Single-residue edits to a minibinder against a DUF6950 domain-containing protein

The target is a DUF6950 domain-containing protein from Georhizobium profundi. Its site comprises a helix rich in basic residues, the loop that follows it, and nearby strands with an acidic turn.

Target sequence: MSPPARAGRSAGGSRVASRFEIVSKTVRPLLAEPYAYGTADCFITALAVADALGGTEIAKIYRGRYRTKTGAGRLLRRLGHSSLVTLVDTHFQRCAPAEARVGDIAIVLAEDGEHLAVCAGQAFIVKTERGRRDFPVSTCIAAYRAG

Starting minibinder, 94 residues: GITREDVEEILAFLRFTEREVKRALREHAEALRNDPEAREKFEEQLRAAIGNHRWYLREAKRQEARSEDPADRRAYRRLIRALERAIAKLERQL

The predicted pose of the binder on its target:
């Protein structure tokens, strides 16, 4: 994972956390939690990273509003979306997946459909029911600037 | 996993997805014929929908096999058939 700019070495008696530090501090606890739709799944995890980088509360819109995969689908449909792509488009600016920075987010396509992922430099991290899974850039169908 | 109570919601989502695909085919016919980028994005969305439907198909088959109540088994079989048809329709668009 490429470190962000040298923010961690700033002068003047204060230290600015780098993108890498912010992402690590946000992702690590969420990966350690048991998987839970609506609180500790791929979607909430990636939105939490984006919120931490951008000072936003987008995850709060969705947190706790579904507890199962079917419930997530119901919520998506009630919001007028058949895909995560169109939902996430309403919150973030697109970027090319190959140009994603550490902490940018992306939708990756797996054998079981779409997942929201966090760029960790050389891979896109997804929290799955079976733990962390890493995806190559070639699986991204959309990517977004976070922060 | 899925439960018996999820069956109608999953069926509703299949119908919604089909309507959205049909709308896209109708409303964006020229772009889908003539713009490779638009076609690629459409096909990526189709593949994502197929993957999601296949996850539900596996779960529905598991629940049918485990169910002892004939009404529940009939509901899961109905869902399985709907999922198989929905997947085939999406695959024909690729």
């Amino acid at each position: 994972m490429s470190p962000p700019a040298r923010a961690g070495r700033s002068a003047g008696g204060s230290r600015v956390a780098s993108r890498f530090e912010i992402v690590s501090k946000t992702v690590r606890p969420l990966l350690a939690e048991p998987y839970a739709y609506g609180t500790a799944d791929c979607f909430i995890t990636a939105l939490a990273v984006a919120d931490a980088l951008g000072g936003t509360e987008i995850a709060k819109i969705y947190r706790g509003r579904y507890r199962t995969k079917t419930g997530a689908g119901r919520l998506l449909r009630r919001l007028g979306h058949s895909s995560l792509v169109t939902l996430v488009d309403t919150h973030f600016q697109r970027c090319a997946p190959a140009e994603a920075r550490v902490g940018d987010i992306a939708i990756v396509l797996a054998e079981d459909g779409e997942h929201l992922a966090v760029c960790a430099g050389q891979a896109f991290i997804v929290k799955t029911e079976r733990g962390r899974r890493d995806f190559p850039v070639s699986t991204c169908i959309a990517a977004y600037r976070a922060g | 996993g899925i439960t018996r109570e999820d069956v109608e919601e999953i069926l509703a989502f299949l119908r919604f997805t089909e309507r959205e695909v049909k709308r896209a085919l109708r409303e964006h016919a020229e772009a889908l014929r003539n713009d490779p980028e638009a076609r690629e994005k459409f096909e990526e969305q189709l593949r994502a929908a197929i993957g999601n439907h296949r996850w539900y198909l596996r779960e529905a088959k598991r629940q049918e096999a485990r169910s002892e109540d004939p009404a529940d088994r009939r509901a899961y079989r109905r869902l399985i058939r709907a999922l198989e048809r929905a997947i085939a329709k999406l695959e024909r668009q690729l």

Nothing here is measured in an assay: all structures and effects on binding are computed predictions.

At the start, binder helix 1 lays Asp6, Glu9, Phe13 and Phe16 along the target from Thr70 to Ser82. Binder helix 2 meets target Lys69, Asp112, Glu114 and Ile141. Each mutant is made from the running best, initially the starting design, and compared with it.

Mutant 1. The binder bearing Tyr56Thr is predicted to stick to the target far worse than the running best. Binder Tyr56, in helix 2, rests against target Lys69, whereas the mutant has no reliable placement. A short, branched threonine probably cannot replace the surface that the ring offers to the lysine's hydrocarbon stem.

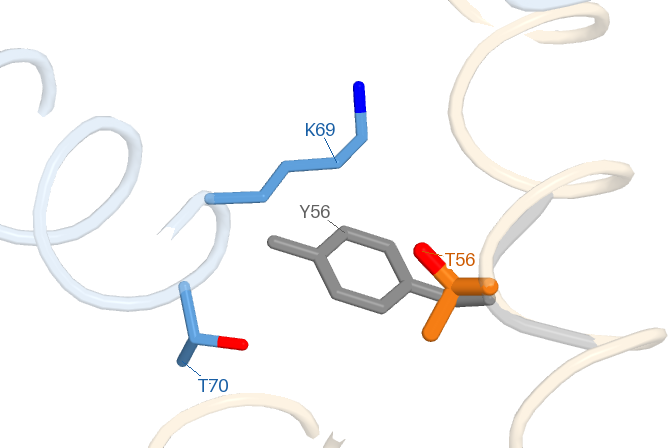
Tyr56Thr laid onto the earlier design's pose, with the old side chain gray, the new one orange, and target Lys69 and Thr70 blue. Dashes in these pictures mark polar contacts in a single prediction; some don't hold up in repeat predictions, and the text doesn't count them.

Mutant 2. The Ala48Glu variant is computed to bind less strongly than the running best. Ala48 of binder helix 2 sits against target Glu114, while Glu48 touches target Ser18 in a different pose. Added bulk and a negative charge facing another glutamate plausibly disfavor the original arrangement.

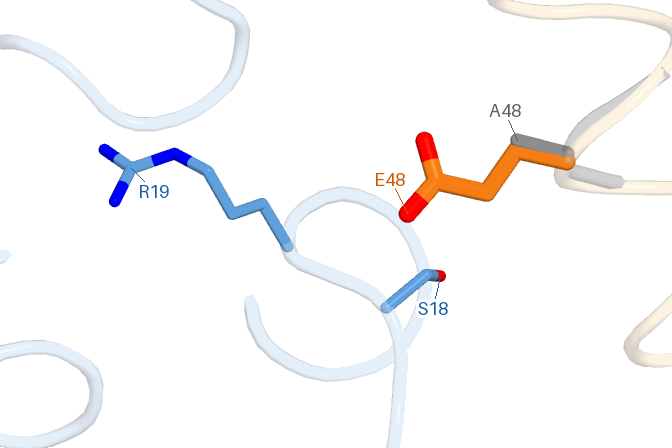
Ala48Glu with target Ser18 and Arg19, the old binder laid onto the new pose.

Mutant 3. Against the running best, Phe16Ile likely loses on predicted binding, by a wide margin. The Phe16 ring in binder helix 1 nestles against target Arg77, Gly80, His81 and Ser82, and with isoleucine no dependable pose emerges. Hydrophobicity alone seems insufficient where a flat ring fits the loop.

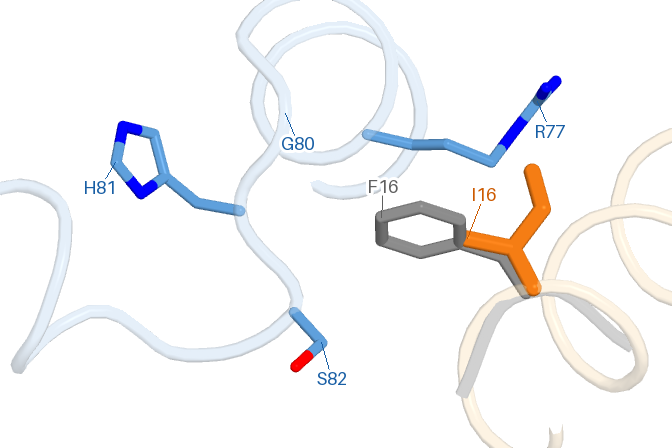
Phe16Ile laid onto the earlier pose, with target Arg77, Gly80, His81 and Ser82.

Mutant 4. With Trp55Tyr in place, the target is expected to be engaged far worse than by the running best. Trp55 of binder helix 2 spans target Lys69 and Asp112, but the mutant cannot be positioned with confidence. The smaller tyrosine ring may be unable to cover both residues.

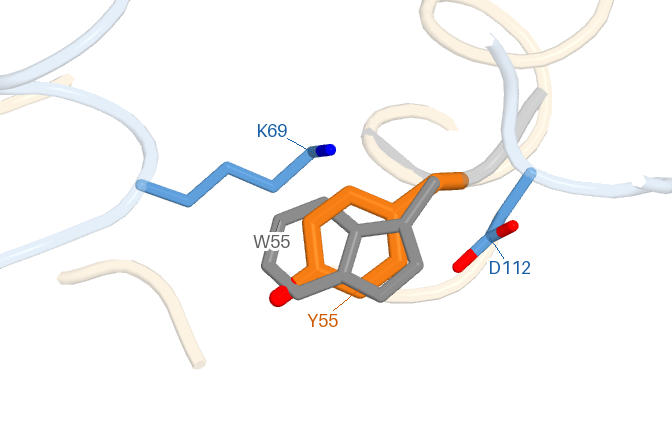
Trp55Tyr laid onto the earlier pose, with target Lys69 and Asp112.

Mutant 5. Phe16Glu greatly weakens modelled binding to the target. The ring's contacts with target Arg77 and the adjoining loop give way to an uncertain placement. Glutamate could in principle pair with that arginine, but, as with isoleucine, the missing aromatic surface appears to matter more.

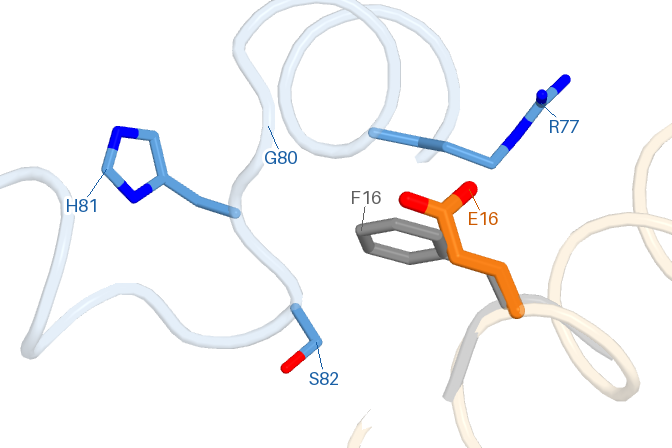
Phe16Glu laid onto the earlier pose, with target Arg77, Gly80, His81 and Ser82.

Mutant 6. The binder bearing Gly51Ala is predicted to stick to the target better than the running best. Gly51 of binder helix 2 only grazes the target turn of Glu111, Asp112 and Gly113, whereas alanine settles against Gly113. The methyl group probably fills a small gap, and alanine's preference for helices may also help. This edit is carried forward.

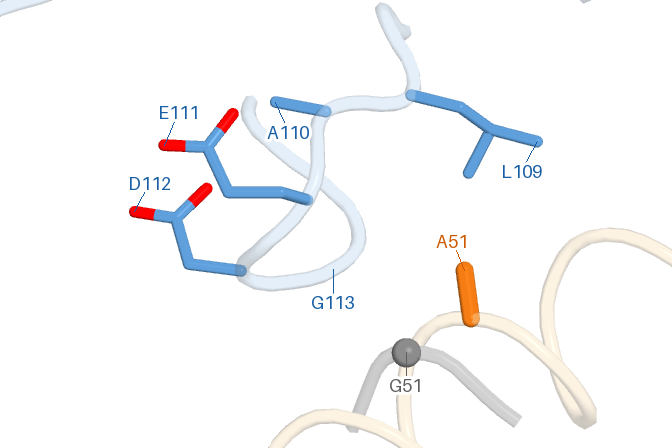
Gly51Ala with target Leu109, Ala110, Glu111, Asp112 and Gly113.

Mutant 7. The Asp6Leu variant is computed to bind much less strongly than the running best. Asp6 of binder helix 1 lies against target Thr70, and the leucine mutant finds no convincing pose. A small acidic group may suit this basic target helix better than a hydrophobic one, although the contact alone does not explain so large a loss.

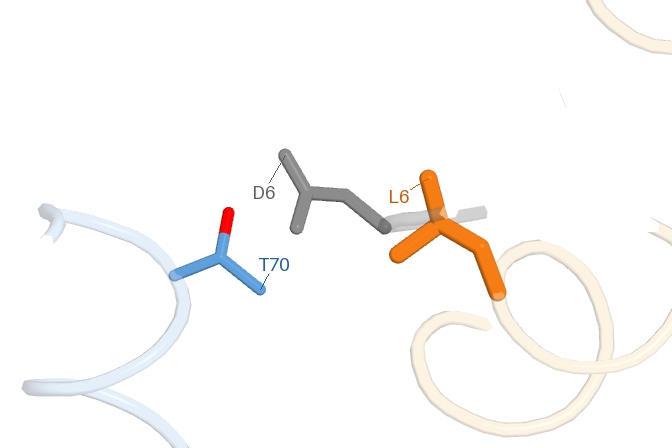
Asp6Leu laid onto the earlier pose, with target Thr70.

Mutant 8. Against the running best, Asn52Asp likely loses heavily on predicted binding. In the running best, Asn52 of binder helix 2 hydrogen-bonds to the side chain and backbone of target Glu114. The mutant docks differently, with Asp52 forming a salt bridge to target Arg15 and a hydrogen bond to Ser18, close to the like-charged Glu21. Aspartate lacks the amide's hydrogen-bond donor and would probably be repelled by Glu114.

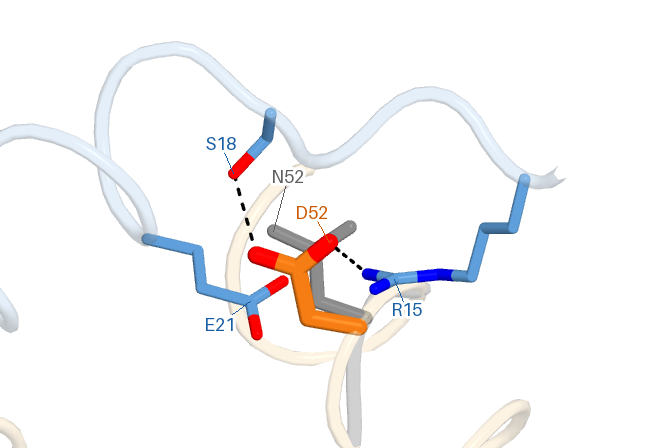
Asn52Asp with target Arg15, Ser18 and Glu21, the old binder laid onto the new pose.

Mutant 9. With Glu9Asp in place, the target is expected to be engaged about as well as by the running best. Glu9 of binder helix 1 contacts target Thr70 and Arg74 and forms a salt bridge with Arg77. Asp9 instead lies against target Phe20 and the like-charged Glu21. Because the pose changes, the tie does not show that aspartate can fill glutamate's role. The edit is not kept.

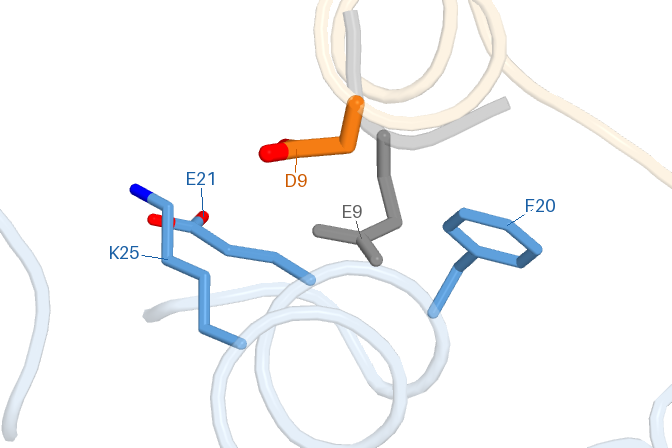
Glu9Asp with target Phe20, Glu21 and Lys25, the old binder laid onto the new pose.

Mutant 10. Lys41Arg strengthens modelled binding to the target. Lys41 of binder helix 2 has no consistent target contact, and Arg41 sits near the like-charged target Arg94, which does not explain the gain. Elsewhere, binder Glu20 now meets target Ser82, while binder Asn52 and Tyr56 hydrogen-bond to target Lys69 and the Thr70 backbone, respectively. Binder Thr17 and Gln45 lose their respective packing against target Ser82 and Thr86, and binder Glu44 loses its salt bridge to Arg94. The benefit may thus be an indirect resettling of the interface. The edit is carried forward alongside Gly51Ala.

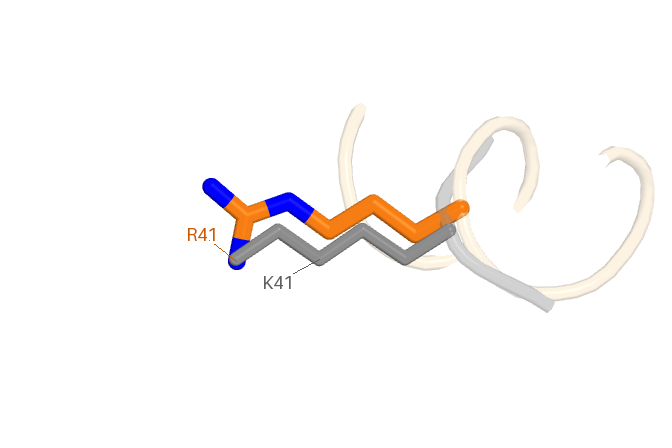
Lys41Arg, the old binder laid onto the new pose, with no target residue near enough to draw.

Mutant 11. The binder bearing Thr17His is predicted to stick to the target far worse than the running best. Thr17 of binder helix 1 merely brushes target Ser82, yet the mutant has no trustworthy placement. The larger imidazole may crowd the loop or neighboring binder residues, though so light a contact leaves the cause uncertain.

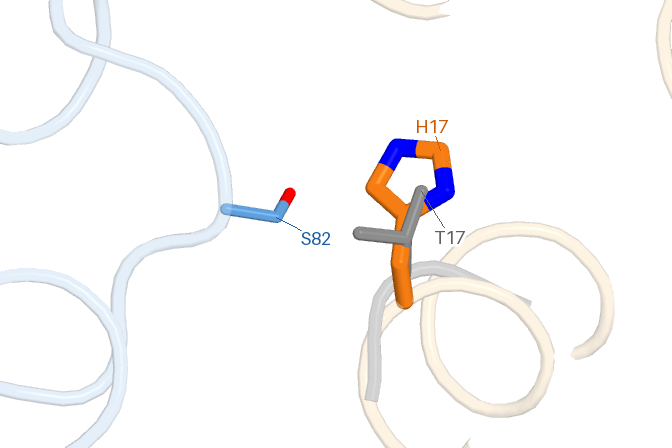
Thr17His laid onto the earlier pose, with target Ser82.

Mutant 12. The Asn52Asp variant, now also carrying Arg41, is computed to bind much less strongly than the running best. Binder Asn52 here hydrogen-bonds to target Lys69, which might seem to invite an acid. Instead the pose changes again, and Asp52 pairs with target Arg15 and Ser18, near Glu21. The acidic target residues around the original site may outweigh any attraction to the lysine.

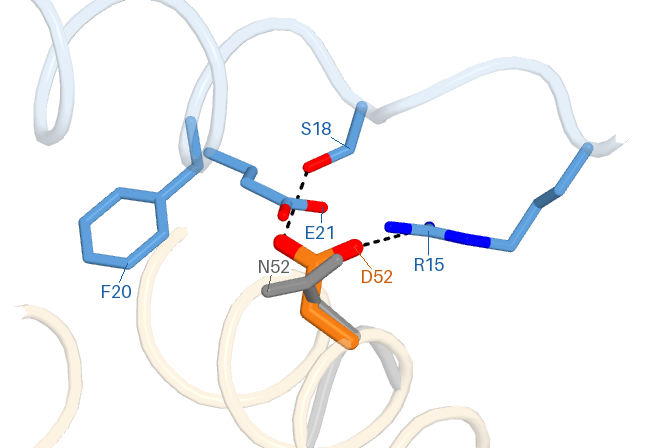
Asn52Asp with target Arg15, Ser18, Phe20 and Glu21, the old binder laid onto the new pose.

Mutant 13. Against the running best, Phe16Tyr likely loses a great deal of predicted binding. Tyrosine still lies against target Arg77, His81 and Ser82, and adds hydrogen bonds to the backbone of Gly80 and His81. However, it no longer packs against Gly80, and binder Phe13 loses contact with target Leu76. Accommodating the hydroxyl may cost more in packing and desolvation than the new bonds return.

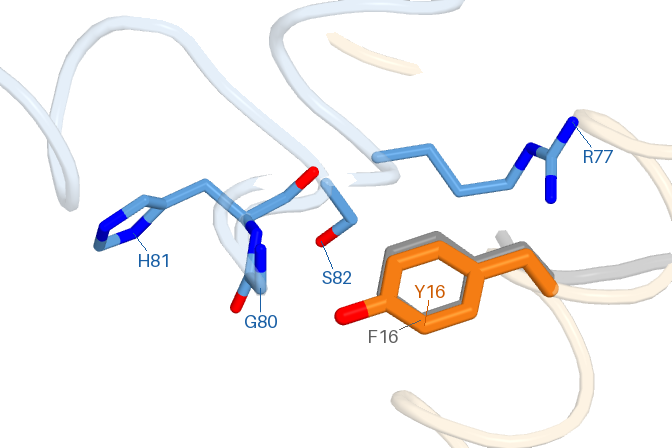
Phe16Tyr with target Arg77, Gly80, His81 and Ser82.

Mutant 14. With Glu9Asp in place, this time alongside Arg41, the target is expected to be engaged far worse than by the running best. Binder Glu9 now forms salt bridges with both target Arg74 and Arg77. Asp9 again moves to target Phe20 and Glu21, here with a salt bridge to Lys25. Aspartate may be too short for the arginines in either background, with the alternative pose matching the earlier design but not the improved one.

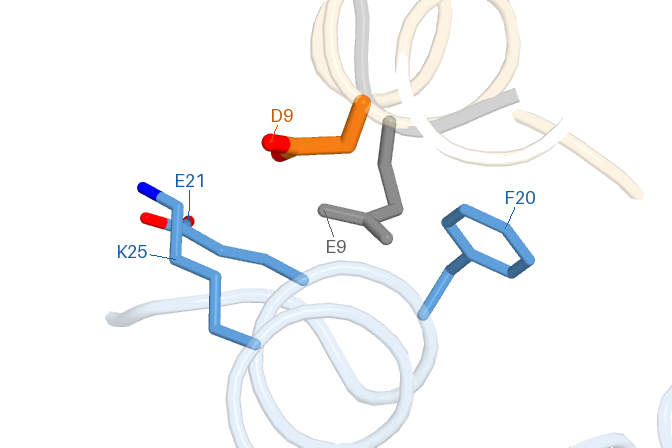
Glu9Asp with target Phe20, Glu21 and Lys25, the old binder laid onto the new pose.

Mutant 15. Ala51Trp sharply weakens modelled binding to the target. In the running best, binder Ala51 lightly touches the target from Leu109 to Gly113, whereas tryptophan presses on Leu109 and Ala110. Binder Thr17 and Arg41 gain packing against target Ser82 and Arg94, respectively, and binder Arg58 hydrogen-bonds to the target Glu111 backbone. These added contacts do not explain the loss, but the indole may be too bulky for the helix to seat well.

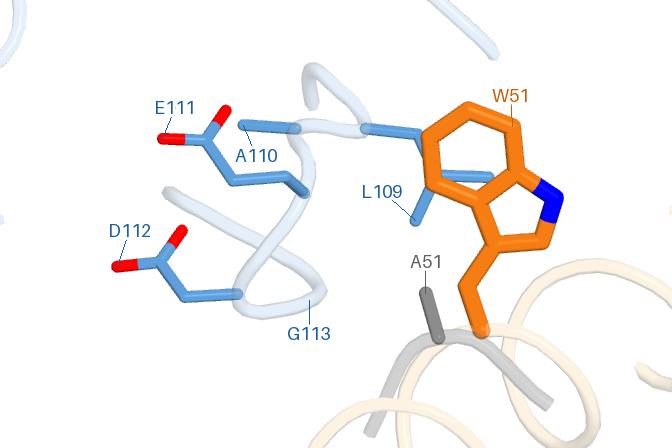
Ala51Trp with target Leu109, Ala110, Glu111, Asp112 and Gly113.

The overall best is mutant 10, which carries Gly51Ala and Lys41Arg. It is predicted to bind far better than the starting design, with a confidently modelled interface.

Final sequence: GITREDVEEILAFLRFTEREVKRALREHAEALRNDPEARERFEEQLRAAIANHRWYLREAKRQEARSEDPADRRAYRRLIRALERAIAKLERQL

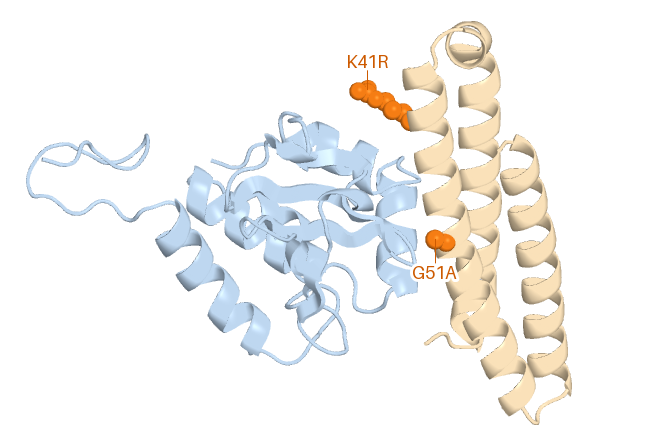
The final complex, with the target pale blue, the binder pale orange, and the side chains changed by Gly51Ala and Lys41Arg as orange spheres.

The predictions favor an interface carried by closely fitted aromatic residues: binder Phe16 against target Arg77 and the following loop, and binder Trp55 and Tyr56 against target Lys69. Binder Phe13 shares in this packing but is untested. Around the rings, they favor binder Asp6 beside target Thr70, the long acid Glu9 reaching target Arg74 and Arg77, and a neutral amide at binder position 52. Alanine suits binder positions 48 and 51, facing the acidic turn and strand, and arginine is preferred to lysine at 41 for reasons that remain unclear.

The predictions disfavor acids at binder positions 48 and 52, leucine at 6, histidine at 17, tryptophan at 51, and the smaller side chains tried at 55 and 56. At position 16 even tyrosine is a poor substitute, which suggests that fit matters more at this site than added hydrogen bonds.